Biochemist: Which surface of thioredoxin does this 93-residue minibinder cover? Here are the two chains.

Target: MERFEDLITSNIPVLVDFFAEWCGPCKAMKPILEELKGIKGEKVRIVKVDVDKHKEIAAYYQIQSVPTLMIFKNGKQLWRQSGVMRANDLSTILAQYE

Starting binder: SRKMEILNLIKELSEDEKKQFMKWLNLLLEENGVTVHYYYNLDASFDYILSQLEGSPLMEEILESVKEFKKDPEPFIVPDDDEEENENGIYIV

This is the structural model for those sequences.
């Protein structure tokens, strides 16, 4: 498995969903991310990170709530938002960084 | 307060028990059409959720439920949503 640091160095946008197993609204993100992957295909890399299993990553990015969504490109954080979002809204946001 | 009574009982639970009780709590909230916000860890999330529910009749049900959970957790265990487990905690969609 590639390290998280390696995954976010991609030159295509990387959408990261920070989640927790016990988080109710985090379950809603699964079908949303699958829909988004269907829309964007190879224009996006979508990664989910369990904050309980990667407390060091969550601390580094100062994750304070779940779910939290972030967009990276070339190792740089470009965007961040807490809460559930619709696939169409994410698609529009990602288009800005393509 | 009712919130503090619940939190004191939750603090006595193991991490695995806290996860199971949170999963049950999520179902209770869903059944009642209640939306709440979650912090990045279990303890903070319990605190935050209970603050959001202050004054709700659900607080009494939650208090009684954590008492019963401590006696016998089996009836509160939420069936596993069988997603493919990734032991690394990093998934590529």
């Amino acid at each position: 498995m590639e390290r998280f640091e390696d995954l976010i160095t991609s030159n295509i946008p990387v959408l990261v969903d920070f989640f927790a197993e016990w988080c109710g609204p985090c379950k809603a993100m699964k079908p949303i991310l699958e829909e988004l992957k269907g829309i964007k295909g190879e224009k996006v890399r979508i990664v989910k990170v369990d904050v309980d299993k990667h407390k060091e990553i969550a601390a580094y990015y100062q994750i304070q709530s779940v779910p939290t969504l972030m967009i990276f490109k070339n190792g740089k954080q470009l965007w961040r938002q807490s809460g559930v979002m619709r696939a169409n809204d994410l698609s529009t946001i990602l288009a800005q960084y393509e | 307060s009712r919130k503090m009574e619940i939190l004191n009982l939750i603090k006595e639970l193991s991490e695995d028990e806290k996860k199971q009780f949170m999963k049950w709590l999520n179902l209770l909230l869903e059944e009642n059409g209640v939306t709440v916000h979650y912090y990045y860890n279990l303890d903070a999330s319990f605190d935050y959720i209970l603050s959001q529910l202050e004054g709700s009749p659900l607080m009494e049900e939650i208090l009684e439920s954590v008492k019963e959970f401590k006696k016998d957790p089996e009836p509160f265990i939420v069936p596993d949503d069988d997603e493919e487990e990734n032991e690394n905690g990093i998934y590529i969609v």

Structural biologist: It covers the region around the active-site cysteines and reaches along to a neighbouring strand. The binder's second and third helices gather around target Trp22, and the loop between them runs beside target residues Ile63 to Val66. The binder's C-terminal tail forms backbone hydrogen bonds with target Ile46, Lys48 and Asp50. None of these binders has been made or assayed, so every structure and outcome here is a prediction.

Biochemist: How does S45F, in the binder's third helix, fare?

Structural biologist: Predicted affinity is far lower, and the starting design stays. Ser45 rests against target Trp22, whereas the phenylalanine mutant cannot be placed on the target with any confidence. There may be too little room for a large ring, though there is no reliable structure to show it.

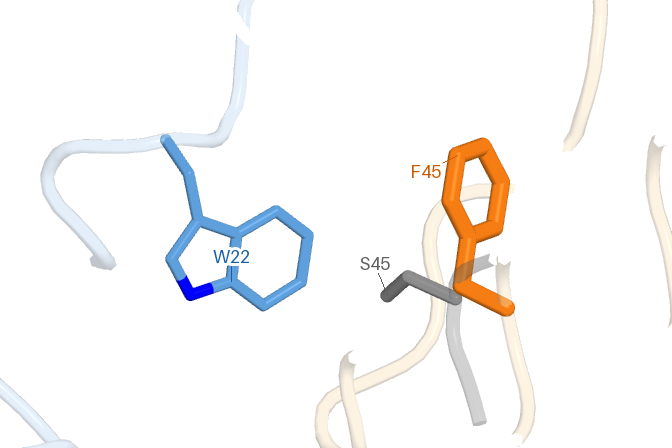
S45F beside target Trp22, with the old side chain in gray, the new one in orange and the target in blue. In every panel, a dashed line is a polar contact in that particular model; only those that persist from model to model count as bonds in the text.

Biochemist: What about N41I, in the loop just before that helix?

Structural biologist: The modelled interface improves, making this the best design so far. Asparagine and isoleucine both only graze target Trp22, but binder Lys23 now settles against that ring. The branched side chain may shift the loop and help indirectly, since its own contacts don't explain the gain.

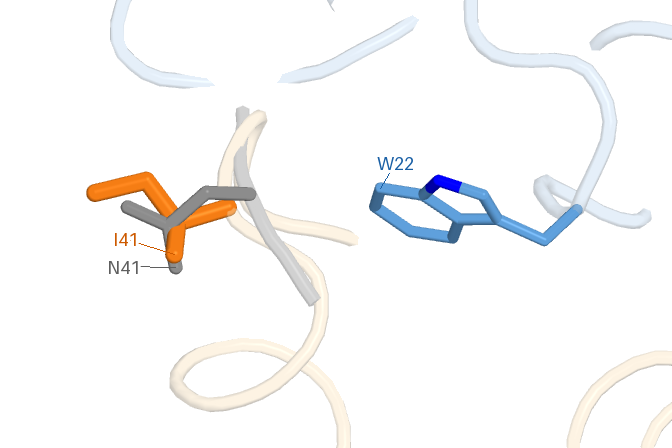
The N41I swap, shown with target Trp22.

Biochemist: With Ile41 in place, what does L42I do in the third helix?

Structural biologist: It gives higher predicted affinity and is carried forward too. Isoleucine lies against target Trp22 as leucine does, and binder Lys19 gains a salt bridge to target Asp52. The two side chains are equal in size and both hydrophobic, so branching closer to the backbone probably gives a better fit.

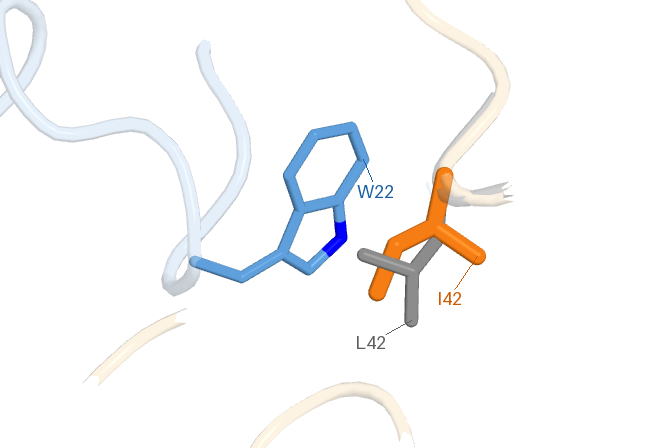
L42I next to target Trp22.

Biochemist: And H37N, in the binder's loop between those helices?

Structural biologist: The modelled interface deteriorates, so His37 stays. The histidine touches target Ser65, while asparagine finds no lasting partner, and the bridge from binder Lys19 to target Asp52 disappears. The smaller amide seems unable to replace the ring's contact.

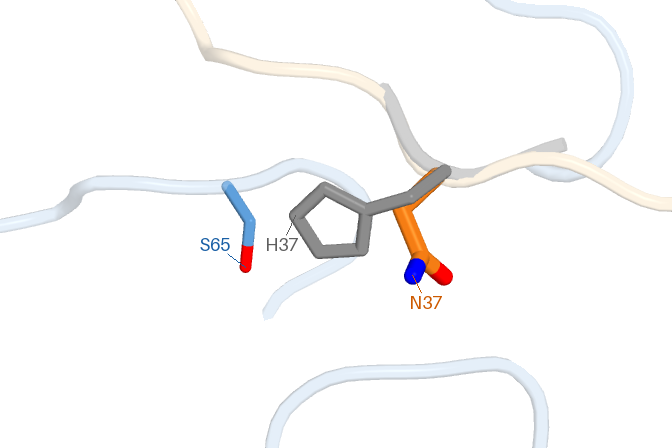
H37N, shown with target Ser65.

Biochemist: D82I takes a charge out of the binder's acidic loop. What follows?

Structural biologist: Predicted affinity is essentially unchanged, and the swap is not kept. Neither aspartate nor isoleucine holds a steady contact with the target, so the added hydrophobic surface apparently has nothing to cover.

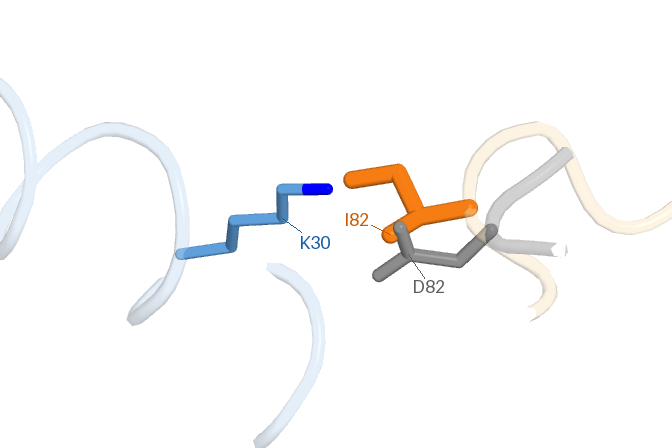
D82I, with target Lys30 drawn.

Biochemist: Back in the third helix, how does the I42P mutant compare?

Structural biologist: Its modelled interface deteriorates sharply, and Ile42 remains. Proline still meets target Trp22, but binder Ser45 loses its contact with that ring. Proline restricts the backbone and has no amide hydrogen, so it may reshape this end of the helix and pull Ser45 away.

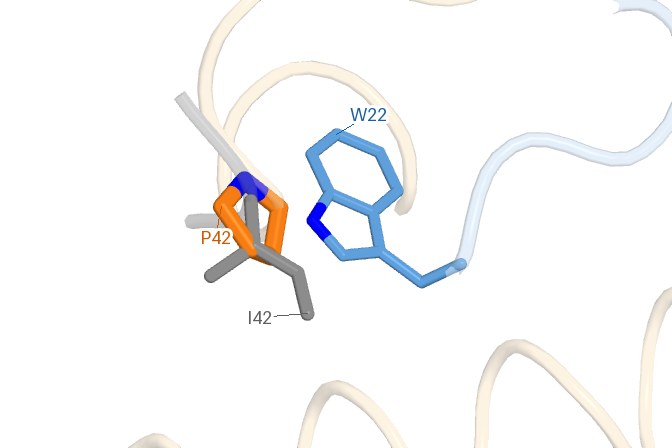
The I42P swap beside target Trp22.

Biochemist: What happens when E85R reverses a charge in the acidic loop?

Structural biologist: The modelled interface is about as good as before, so the best design so far keeps Glu85. Neither side chain engages the target persistently, which probably explains why the sign of the charge matters so little.

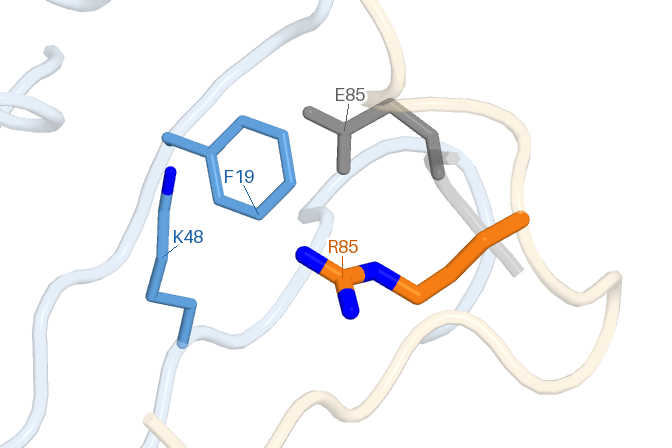
E85R, shown with target Phe19 and Lys48.

Biochemist: How about an aromatic residue in the third helix, I42Y?

Structural biologist: Predicted affinity is much lower, and the swap is dropped. Isoleucine sits against target Trp22, but tyrosine only brushes it. Binder Ile41 gains contacts with target Ile63 and Gln64, yet the rest of that loop loosens: His37 leaves target Ser65, Tyr40 leaves target Ile63, and Tyr38 loses its backbone hydrogen bond to target Val66. The bulky ring appears to fit poorly enough to disturb its neighbours.

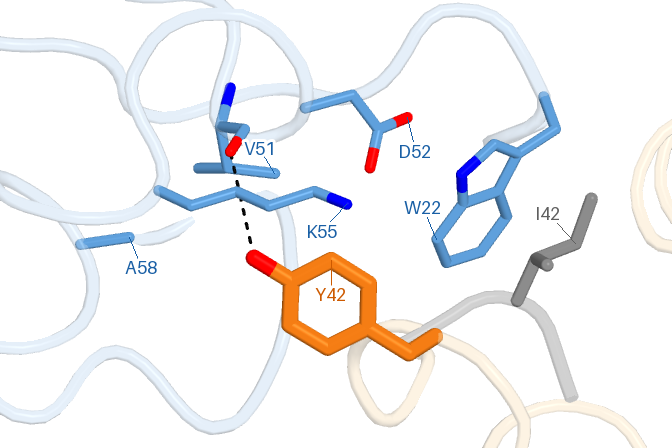
I42Y among target Trp22, Val51, Asp52, Lys55 and Ala58.

Biochemist: What does Y38L do in the loop between the helices?

Structural biologist: The modelled interface deteriorates badly, so Tyr38 is retained. Like tyrosine, leucine touches target Trp22, Cys23 and Pro25 and makes the backbone bond to Val66. Elsewhere, binder Lys19 loses its bridge to target Asp52, and binder Asn26 moves its hydrogen bond from the backbone of target Trp22 to that of Gly24. A flat ring may cover this patch better than leucine does, even with the same partners.

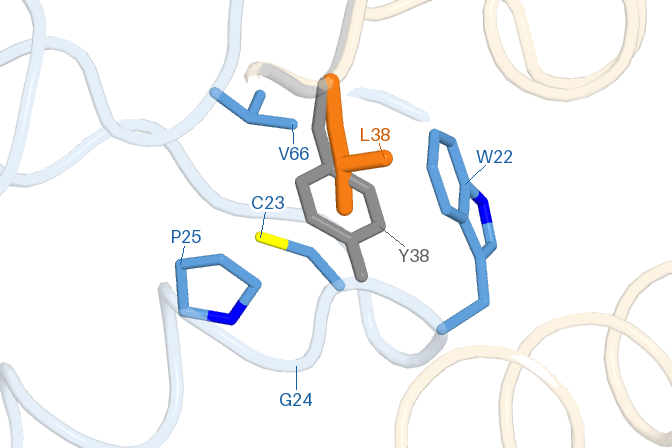
Y38L with target Trp22, Cys23, Gly24, Pro25 and Val66.

Biochemist: And K19F, in the binder's second helix?

Structural biologist: Predicted affinity holds roughly level, and Lys19 stays. Lysine lies along target Glu21 and Trp22 and pairs with Asp52. Phenylalanine touches Trp22 and Asp52 but cannot form a salt bridge, and binder Glu15 ends up near the like-charged Asp52. The new packing may offset the poorer electrostatics, or the bridge may simply be worth little.

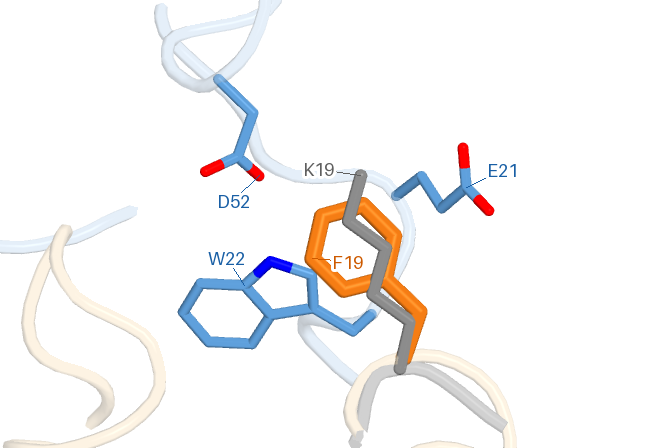
The K19F swap with target Glu21, Trp22 and Asp52.

Biochemist: Y40A trims a side chain in the binder's loop to a methyl group. What is the result?

Structural biologist: The modelled interface improves, and this mutant becomes the best design so far. Alanine preserves tyrosine's contacts with target Ile63 and Gln64, including the backbone hydrogen bond to Gln64, and adds a contact with Ser65. A small side chain plausibly lets the two backbones lie together more comfortably.

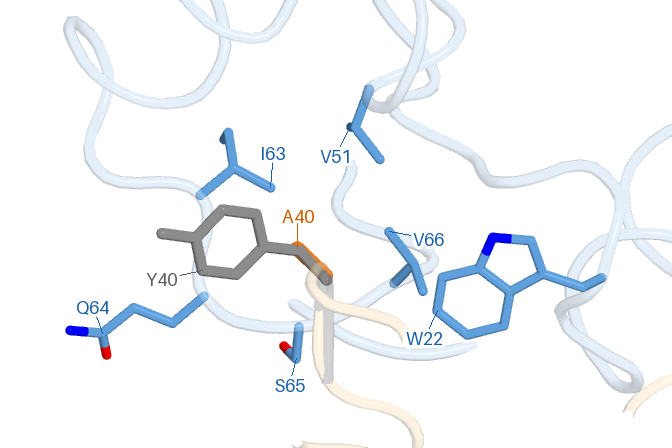
Y40A with target Trp22, Val51, Ile63, Gln64, Ser65 and Val66.

Biochemist: How does H37N behave now that Ala40 is present?

Structural biologist: Predicted affinity is again lower, so histidine is kept. Asparagine gives up the contact with target Ser65, this time with no other contact lost. That shared loss suggests the histidine's own contact is useful in both backgrounds.

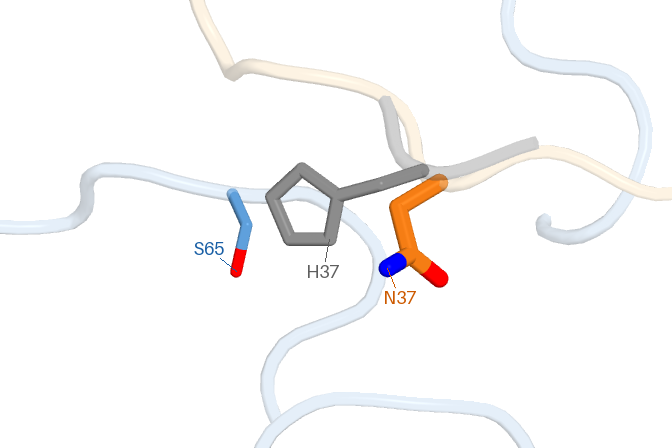
H37N in the Ala40 background, with target Ser65.

Biochemist: What about shortening a side chain in the same loop with I41V?

Structural biologist: It makes no real difference to the modelled interface, and Ile41 carries on. Both residues merely skim target Trp22. Valine shares isoleucine's branching near the backbone, which may matter more here than the extra carbon.

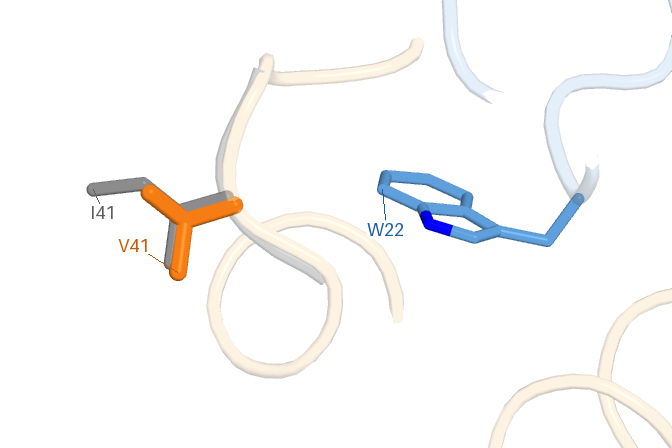
I41V, shown with target Trp22.

Biochemist: And I42Y on the design carrying Ala40?

Structural biologist: Once more predicted affinity is far lower, and Ile42 stays. This time tyrosine keeps the contact with target Trp22 and nothing is lost elsewhere, so the contacts don't account for the drop. Taken together, the two tyrosine mutants suggest that its size or shape is unsuitable here.

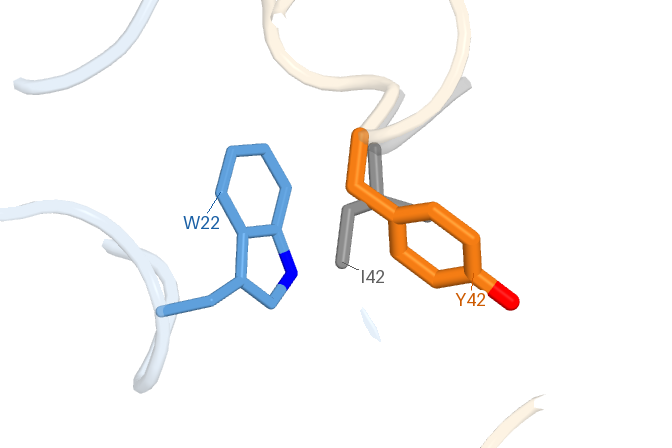
I42Y in the Ala40 background, beside target Trp22.

Biochemist: What comes of K3E, a charge reversal in the binder's first helix?

Structural biologist: Predicted affinity hardly moves, and the swap is not adopted. The position lies away from the target, and neither residue makes a stable contact. Binder Asn26 picks up a contact with target Gly24, without evident benefit.

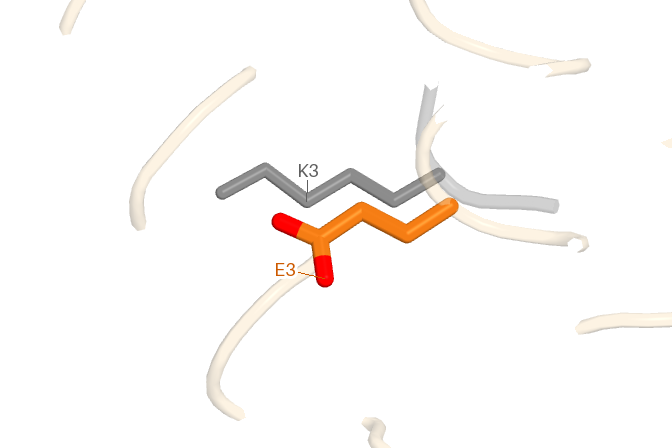
The K3E swap, with no target residue near enough to draw.

Biochemist: How does N88Q fare, in the loop leading to the binder's strand?

Structural biologist: The modelled interface is much the same, so Asn88 remains. Both amides touch target Met1, and both residues hydrogen-bond through their backbone to target His54. A bond from the main chain would be expected to tolerate a slightly longer side chain.

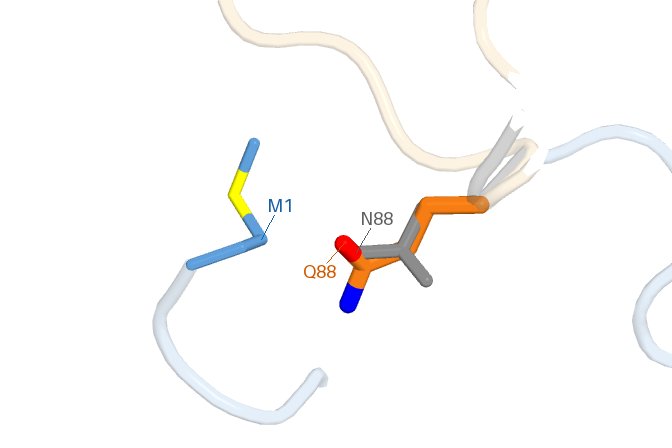
N88Q next to target Met1.

Biochemist: What happens with Y38G, back in the loop between the helices?

Structural biologist: There is a large fall in predicted affinity, and Tyr38 stays. Glycine maintains the backbone bond to target Val66 but loses the packing against Trp22, Cys23 and Pro25. Binder Lys23 also comes off target Glu21, while binder Asn26 gains a contact with target Gly24. Since leucine fares poorly too, the inference is that this position relies on the tyrosine side chain.

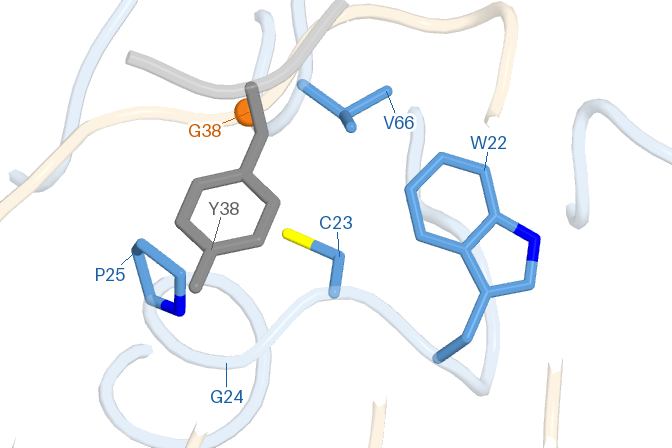
Y38G with target Trp22, Cys23, Gly24, Pro25 and Val66.

Biochemist: Which design is best overall?

Structural biologist: The one combining N41I, L42I and Y40A. Its predicted affinity is far higher than that of the start, and its interface is modelled with confidence.

Its sequence is: SRKMEILNLIKELSEDEKKQFMKWLNLLLEENGVTVHYYAIIDASFDYILSQLEGSPLMEEILESVKEFKKDPEPFIVPDDDEEENENGIYIV

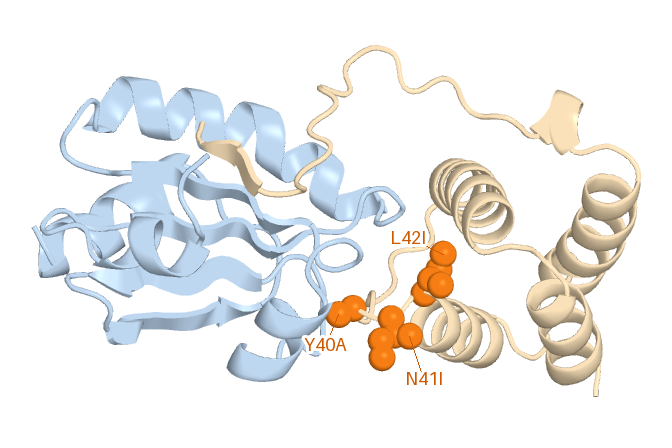
The whole final complex, with the target in pale blue, the binder in pale orange and the side chains of Ala40, Ile41 and Ile42 as orange spheres.

Biochemist: So what does this target want from a binder?

Structural biologist: The predictions favor a close fit around target Trp22, supplied by binder Lys19, Met22, Lys23, Tyr38, Ile42 and Ser45, with Asn26 bonding to its backbone. On the binder, they favor tyrosine at 38, isoleucine over leucine at 42 and the small serine at 45. In the loop beside target Ile63 to Val66, they prefer histidine at 37, alanine at 40 and a branched hydrophobic residue, isoleucine or valine, at 41.

Backbone pairing completes the modelled interface: binder positions 38 and 40 bond to target Val66 and Gln64, and binder Gly89, Tyr91 and Val93 to target Asp50, Lys48 and Ile46. No mutant probes those three tail residues. The swaps at binder positions 3, 19, 82, 85 and 88 bring no predicted gain. What the predictions advise against is phenylalanine at 45, proline or tyrosine at 42, asparagine at 37, and giving up the ring at 38.